A minibinder for dihydroneopterin aldolase/epimerase

Our target is a protein from Fastidiosibacteraceae that contains a dihydroneopterin aldolase/epimerase domain. The site we are looking at consists of two helices and a neighboring loop.

Here is the target's sequence: MYKLKLTEVILDVYLGVYDFEQEQLQQVKLDLIISYHKAPVGCVSDDLNETICYASINELLLKTARQKRYQLIEHLAQSLLDVLKEMLEAYKVDIYLELHKKPPLDNVALASFCVEYVCAR

And here is the starting design, a helical minibinder of 66 residues: SAAQRRLDRLMRRFERLIDQGRLSEAADVHIEFREYKDHWTPAFKERLAAAFVRGHDRSAEQHAAR

Backbone model:
């Protein structure tokens, strides 16, 4: 099983149902796991062809996070997953992501939402 | 159709931006043509996938000025 991970990607977003959440950017942290169905070509040869470009992943994540104001963390998560599915359609991969935010609840340190896409074989 | 013509213009712009390594601007175009996702054809999807693969190879090509 081969995996590419991007860990603690910082997204600046307007996220939440309260006015103060919609008036100030929050940092939401994203963990991303891309699981290959077949060994990437780069494992056999040090060849850049067909390599997943994490710079492109990063730009899509940043732009999607800033394209609109989000009320629900699950909608943000689904929006991020959808653009990654479009980017990675040429690669046979599963995509798993988690978003982590500090909710407006004094007794809760972290609220997280997780989504997964399993590519048909 | 008008939507398909707009998608073609956006795809040509996307391909240029990706090939030039202008990934931030290419991401903006990607967000834009998703608004017409119901009009995406198999040919459009194939061009999109090819553009992402080609963009990585572009950075390795040194014959152009950079």
């Amino acid at each position: 099983m081969y995996k590419l991970k991007l860990t603690e990607v910082i997204l600046d977003v307007y996220l939440g149902v309260y006015d103060f959440e919609q008036e100030q950017l929050q940092q939401v942290k994203l963990d991303l796991i891309i699981s290959y169905h077949k060994a990437p070509v780069g494992c056999v040869s040090d060849d850049l062809n067909e390599t997943i470009c994490y710079a492109s992943i990063n730009e899509l994540l940043l732009k999607t996070a800033r394209q609109k104001r989000y009320q629900l963390i699950e909608h943000l998560a689904q929006s991020l997953l959808d653009v990654l599915k479009e980017m990675l359609e040429a690669y046979k991969v599963d995509i798993y992501l988690e978003l982590h935010k500090k909710p407006p609840l004094d007794n809760v340190a972290l609220a997280s939402f997780c989504v997964e896409y399993v590519c048909a074989r | 159709s008008a939507a398909q013509r707009r998608l073609d213009r956006l795809m040509r712009r996307f391909e240029r931006l990706i090939d030039q390594g202008r990934l931030s601007e290419a991401a903006d175009v990607h967000i834009e043509f998703r608004e017409y996702k119901d009009h995406w054809t198999p040919a459009f999807k194939e061009r999109l996938a090819a553009a992402f693969v080609r963009g990585h190879d572009r950075s390795a090509e040194q014959h152009a000025a950079r």

On the target, hydrophobic Leu60, Val83 and Met87 lie among charged residues such as Glu59, Lys63 and Glu86, while the loop presents Leu48 through Cys53. The binder meets this surface with its second and third helices. All structures and outcomes here are predictions, with no affinity measurements behind them. Each trial mutates the best design so far, which we call the current lead.

We begin with S24Y, in the binder's second helix, where serine hydrogen bonds to the target's Lys63. As modeled, this mutation appears to impair binding severely. The variant has no reliable pose, so we can only infer that the ring is a poor substitute for a small hydrogen-bonding side chain. Serine stays.

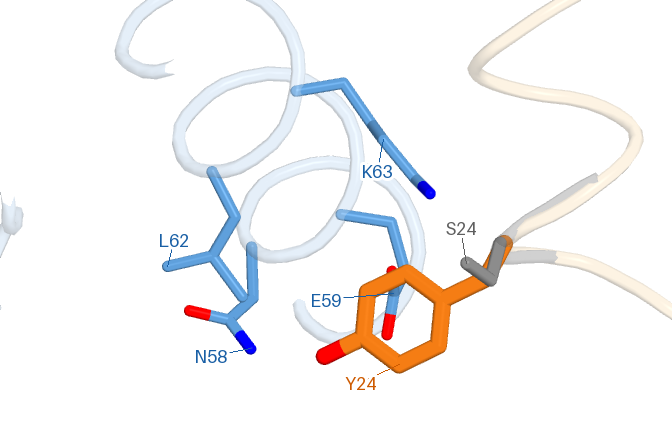
S24Y is overlaid on the earlier pose near target Glu59 and Lys63, with the old side chain gray, the new one orange and target residues blue. Throughout, dashed lines are the polar contacts of just the one model drawn; only those that persist from model to model count as bonds in the text.

Farther along that helix, R34Y replaces an arginine that lies against the target's Val83 and forms a salt bridge with Glu86. Introducing it is predicted to lower binding sharply, so we keep arginine. No dependable pose emerges, but tyrosine has no positive charge to offer the glutamate, which may be the reason.

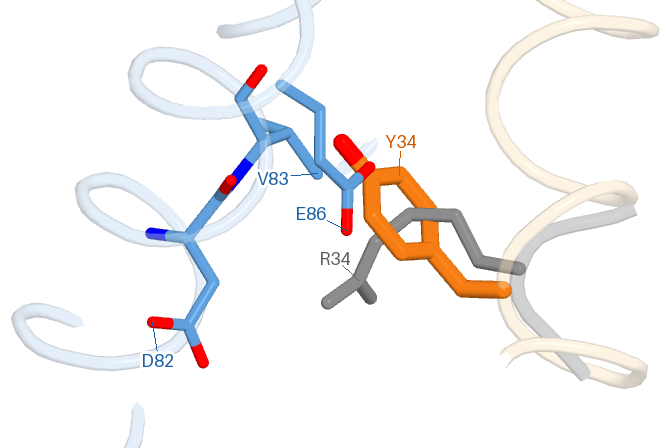
R34Y is overlaid on the earlier pose beside target Asp82, Val83 and Glu86.

Now to the third helix, where binder Asp57 just grazes the target's Asn49. With D57R, predicted affinity increases, and this variant becomes the current lead. The arginine rests on target Leu48 and hydrogen bonds to Asn49, while binder His56 gains contacts with the same loop. The longer side chain probably reaches a surface that aspartate cannot.

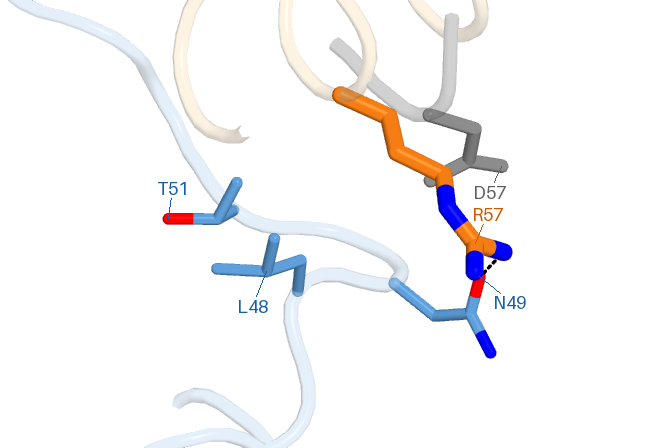
D57R is shown with target Leu48, Asn49 and Thr51.

Near the binder's C terminus, H63E changes a histidine that sits against the target's Ala55. The mutation seems to diminish computed affinity, and we set it aside. The glutamate makes no lasting contact here, and binder Arg57 comes off target Leu48. Those losses plausibly account for the decline.

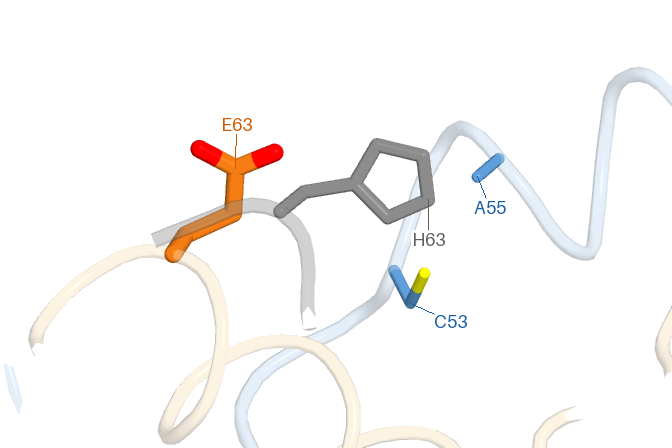
H63E is shown with target Cys53 and Ala55.

The next trial pairs I31L with G55L. Binder Ile31, in the second helix, touches target Lys63 and Gln67, and Gly55, in the third, only brushes target Ser56. Upon these mutations, the complex is predicted to form far more readily, and both enter the current lead. Leu31 keeps the same partners, and Leu55 hardly reaches the target. Elsewhere, binder Ser24 and Ser59 gain hydrogen bonds to target Glu59 and Ser56, respectively, though some packing is lost. Leucine favors a helix more than either old residue does, which may help, but we cannot divide the credit.

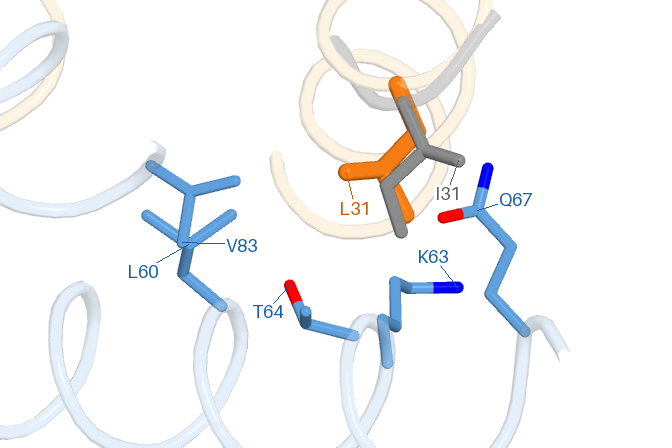
I31L is shown among target Leu60, Lys63, Thr64 and Gln67.

Consider H30F together with V53A. In the second helix, His30 touches target Leu60 and Val83 and hydrogen bonds to Glu86; in the third, Val53 leans on target Tyr91. When this pair is modeled, it appears to impair binding greatly, so neither is kept. Phenylalanine still meets target Leu60 and Glu86 but cannot make the hydrogen bond, and alanine scarcely reaches Tyr91. Either loss could matter.

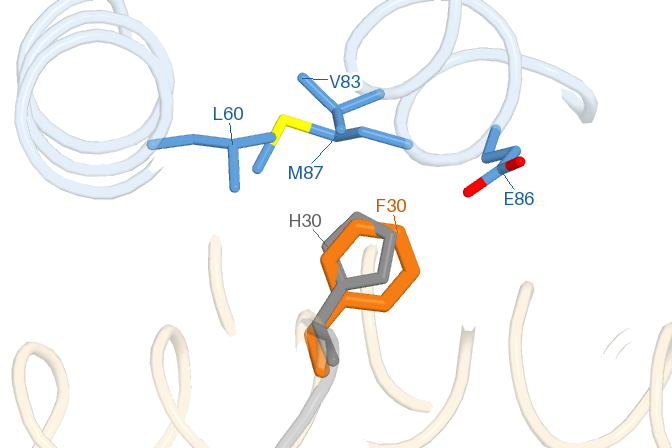
H30F is shown with target Leu60, Val83, Glu86 and Met87.

A27V enlarges a second-helix alanine that touches the target's Lys63. Introducing it is expected to leave binding about the same, and the current lead stands. Valine reaches target Glu59 and Leu60 as well, but the extra contact brings no evident benefit.

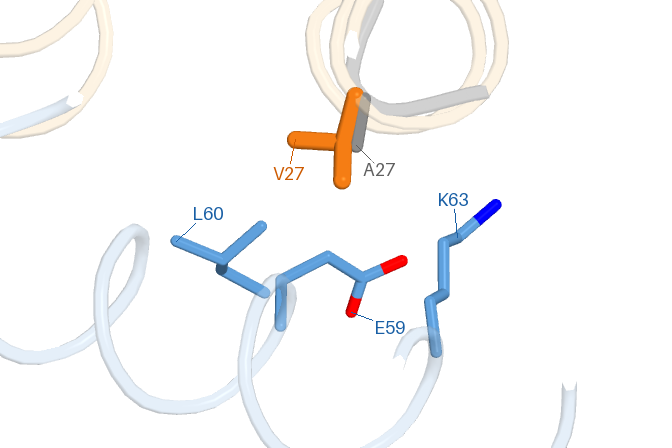
A27V is shown with target Glu59, Leu60 and Lys63.

Next come W40H and E61Y. Trp40, in a binder loop, lies against target Glu86, while Glu61, in the third helix, skims target Leu48. With both mutations, predicted affinity decreases steeply, and we drop the pair. Tyr61 settles onto target Leu48, but His40 has no steady partner. Losing the broad tryptophan ring may outweigh that gain, although neither mutation is tested alone.

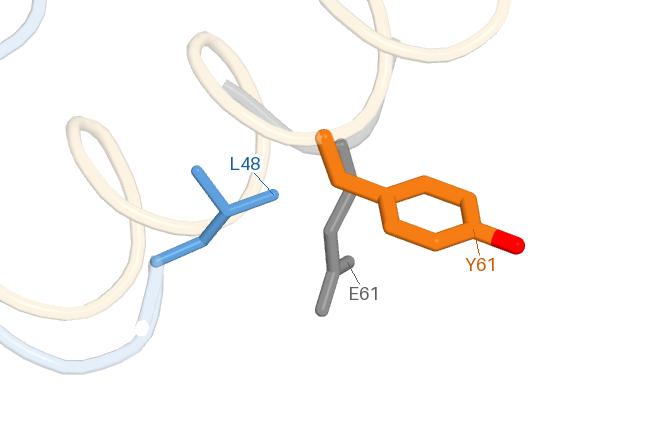
E61Y is shown beside target Leu48.

H56I and S59L both alter the third helix. His56 nestles against target Ile52, Met87 and Tyr91 and hydrogen bonds to the backbone of Cys53. Binder Ser59 touches that cysteine and hydrogen bonds to target Ser56. Together, the mutations seem to diminish computed affinity drastically and are discarded. There is no trustworthy pose to inspect, but neither new side chain can make those hydrogen bonds, which is a likely cost.

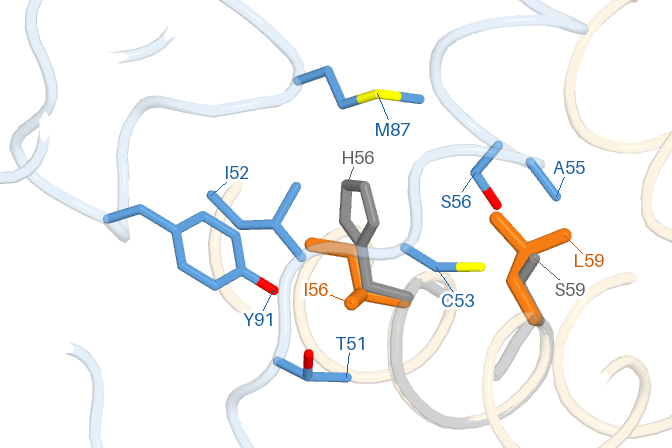
H56I and S59L are overlaid on the earlier pose near target Ile52, Cys53, Ser56, Met87 and Tyr91.

A60G removes a third-helix methyl group that rests on the target's Leu48 and Cys53. Upon this mutation, the complex is predicted to form less readily, so alanine stays. Glycine makes only faint contact with those residues, and its flexibility may also loosen the helix.

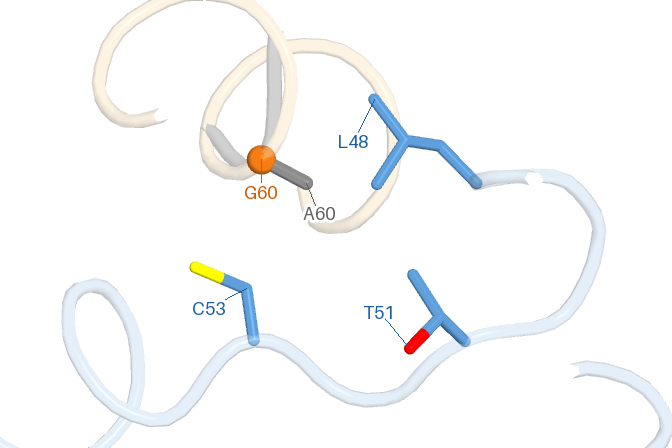
A60G is shown with target Leu48, Thr51 and Cys53.

Now take L31D with F52M. Binder Leu31 lies along target Lys63 and Gln67, and Phe52, in the third helix, covers target Glu86 and Met87. The modeled pair appears to impair binding severely and is not carried forward. The pose is uncertain. Pulling a charged aspartate away from water could be costly, as could giving up the aromatic ring.

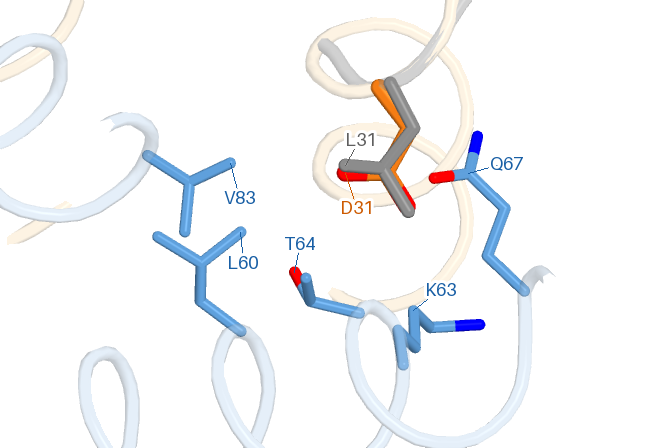
L31D is overlaid on the earlier pose among target Leu60, Lys63, Thr64 and Gln67.

Q4E takes us to the binder's first helix, where glutamine has no regular contact with the target. Introducing it is predicted to leave binding essentially intact. Glutamate finds no partner either, presumably because it is too far from the interface. We keep the current lead.

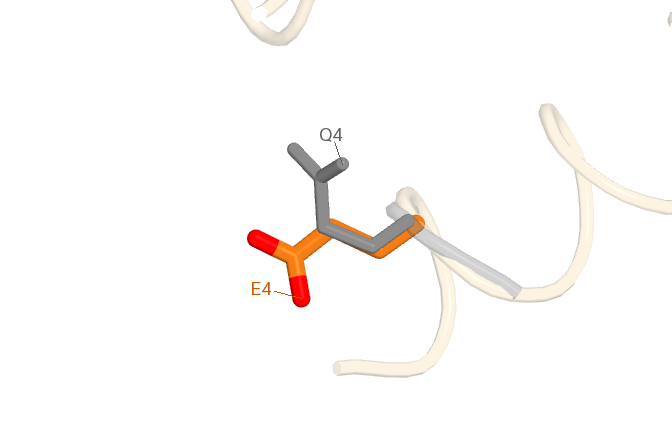
Q4E is shown with no target residue near enough to draw.

Back in the third helix, we have A49Y and L55Q. Ala49 touches target Glu89, and binder Leu55 brushes target Ser56 and Met87. With this pair, predicted affinity stays roughly put, and so does the current lead. Tyrosine keeps the Glu89 contact, and glutamine sits more closely against target Ser56. Both positions may be tolerant, though opposing effects could also cancel.

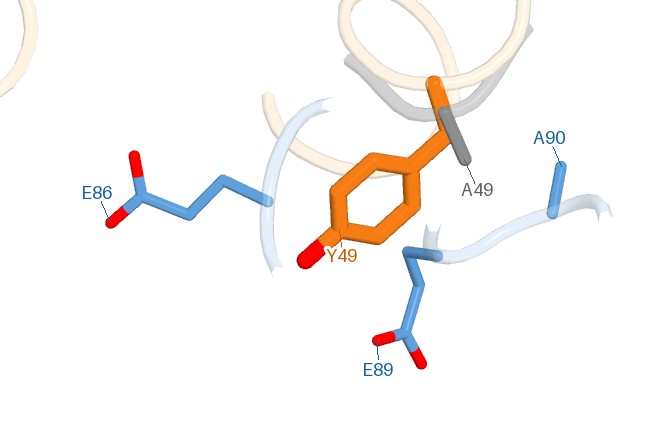
A49Y is shown with target Glu86, Glu89 and Ala90.

K37H replaces a second-helix lysine that forms a salt bridge with the target's Glu86. This seems to diminish modeled affinity, so lysine remains. Histidine, shorter and mostly uncharged at neutral pH, only grazes the glutamate. As at binder position 34, reach and positive charge appear to matter.

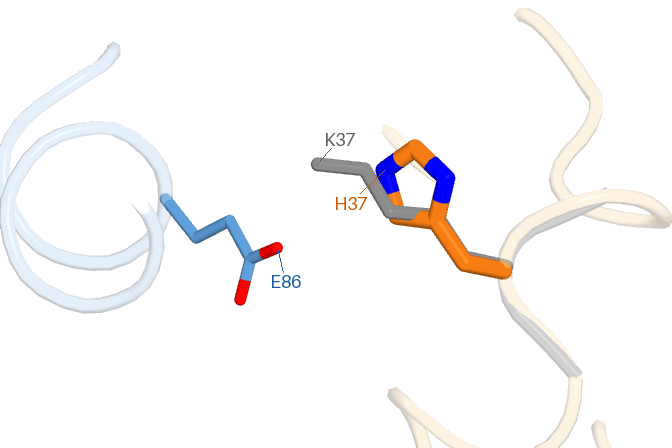
K37H is shown beside target Glu86.

The next trial combines A27L and H63E. In the current lead, Ala27 touches target Lys63, and His63 touches target Ala55. Upon these mutations, the complex is predicted to form more readily, and both are carried forward. Leu27 spans target Glu59, Leu60 and Lys63, and this time binder Glu63 holds the Ala55 contact. Since H63E alone fares worse in an earlier design, leucine is a plausible source of the gain, but it is never tested by itself. Valine reaches the same residues without benefit, so the partners alone do not explain the result.

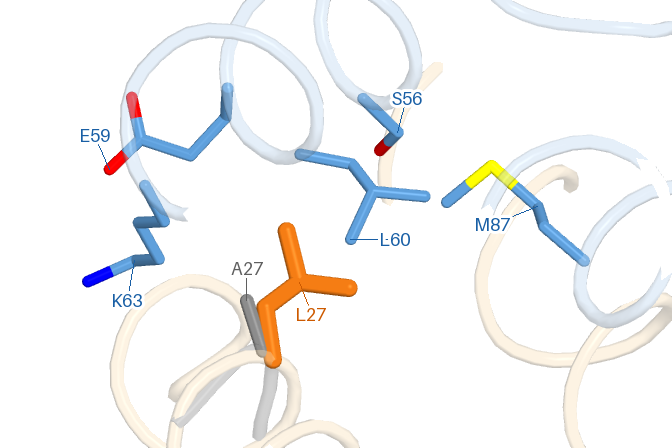
A27L is shown with target Glu59, Leu60, Lys63 and Met87.

L27W and A60T change that leucine, which lies across target Glu59, Leu60 and Lys63, and the binder alanine on target Leu48 and Cys53. In the model, the pair appears to impair binding greatly, and we keep neither. Tryptophan meets target Ser56 and Glu59 but leaves Leu60 and Lys63, and threonine loses Cys53. Binder His30 also comes off target Leu60. The ring may be too bulky, and branched threonine may suit the helix poorly.

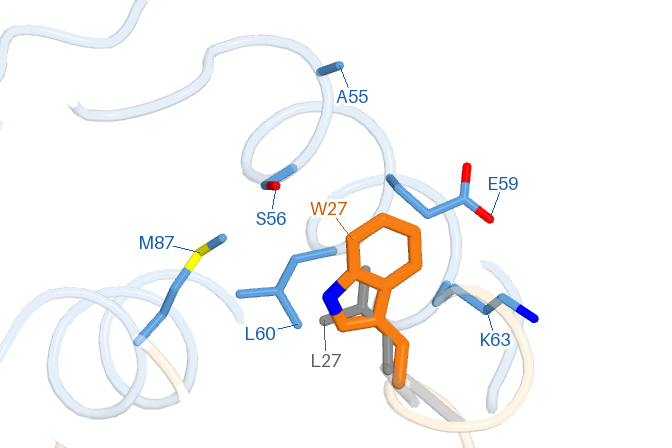
L27W is shown with target Ser56, Glu59, Leu60 and Lys63.

Now consider S24Y with A60Q. Binder Ser24 hydrogen bonds to target Glu59 and Lys63, while binder Ala60 rests on target Leu48 and Cys53. Introducing both is predicted to lower binding, so the current lead holds. Glutamine retains alanine's partners and adds hydrogen bonds to target Thr51 and the Ile52 backbone. Tyrosine lies against serine's former partners and keeps a backbone hydrogen bond, but loses those of the side chain. That loss may be responsible, in keeping with the poor showing of S24Y alone.

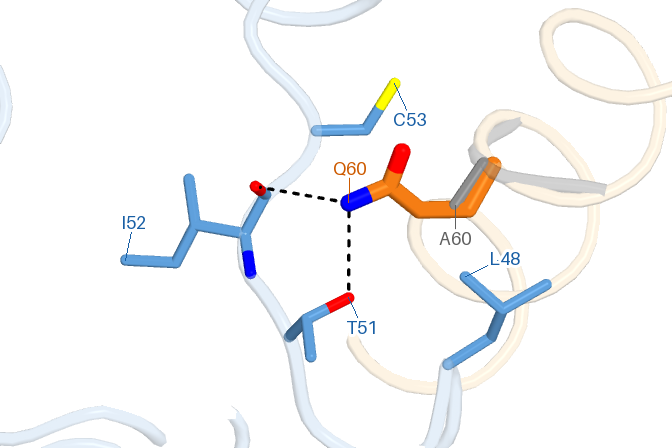
A60Q is shown with target Leu48, Thr51, Ile52 and Cys53.

The best design overall therefore carries A27L, I31L, G55L, D57R and H63E. Its interface is modeled with confidence, and it is predicted to bind far better than the start.

Here is its sequence: SAAQRRLDRLMRRFERLIDQGRLSEALDVHLEFREYKDHWTPAFKERLAAAFVRLHRRSAEQEAAR

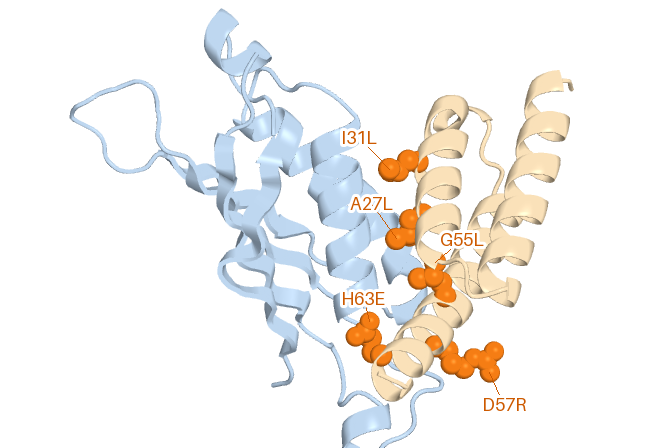
The whole final complex is shown with the target pale blue, the binder pale orange and side chains that differ from the start as orange spheres.

So what does this target want from a binder? Around its Glu86, the predictions favor long, positively charged side chains at binder positions 34 and 37. They also favor keeping hydrogen-bonding His30 and aromatic Trp40 and Phe52 on the binder, though that evidence comes from paired mutations. Along the target helix bearing Glu59, Leu60 and Lys63, they favor a small hydrogen-bonding residue at binder position 24 and medium-sized hydrophobic ones at 27 and 31, where each leucine arrives with a second mutation.

Toward the target's loop, the favored binder has a far-reaching arginine at 57, a compact alanine at 60 and polar side chains at 56 and 59. Binder positions 4, 49 and 55 look more forgiving. The predictions argue against glycine at 60, large rings at 24 and probably 27, and trading salt bridges or hydrogen bonds for bulk. Extra contacts tend to count for little when they come at the expense of those already carrying the interface.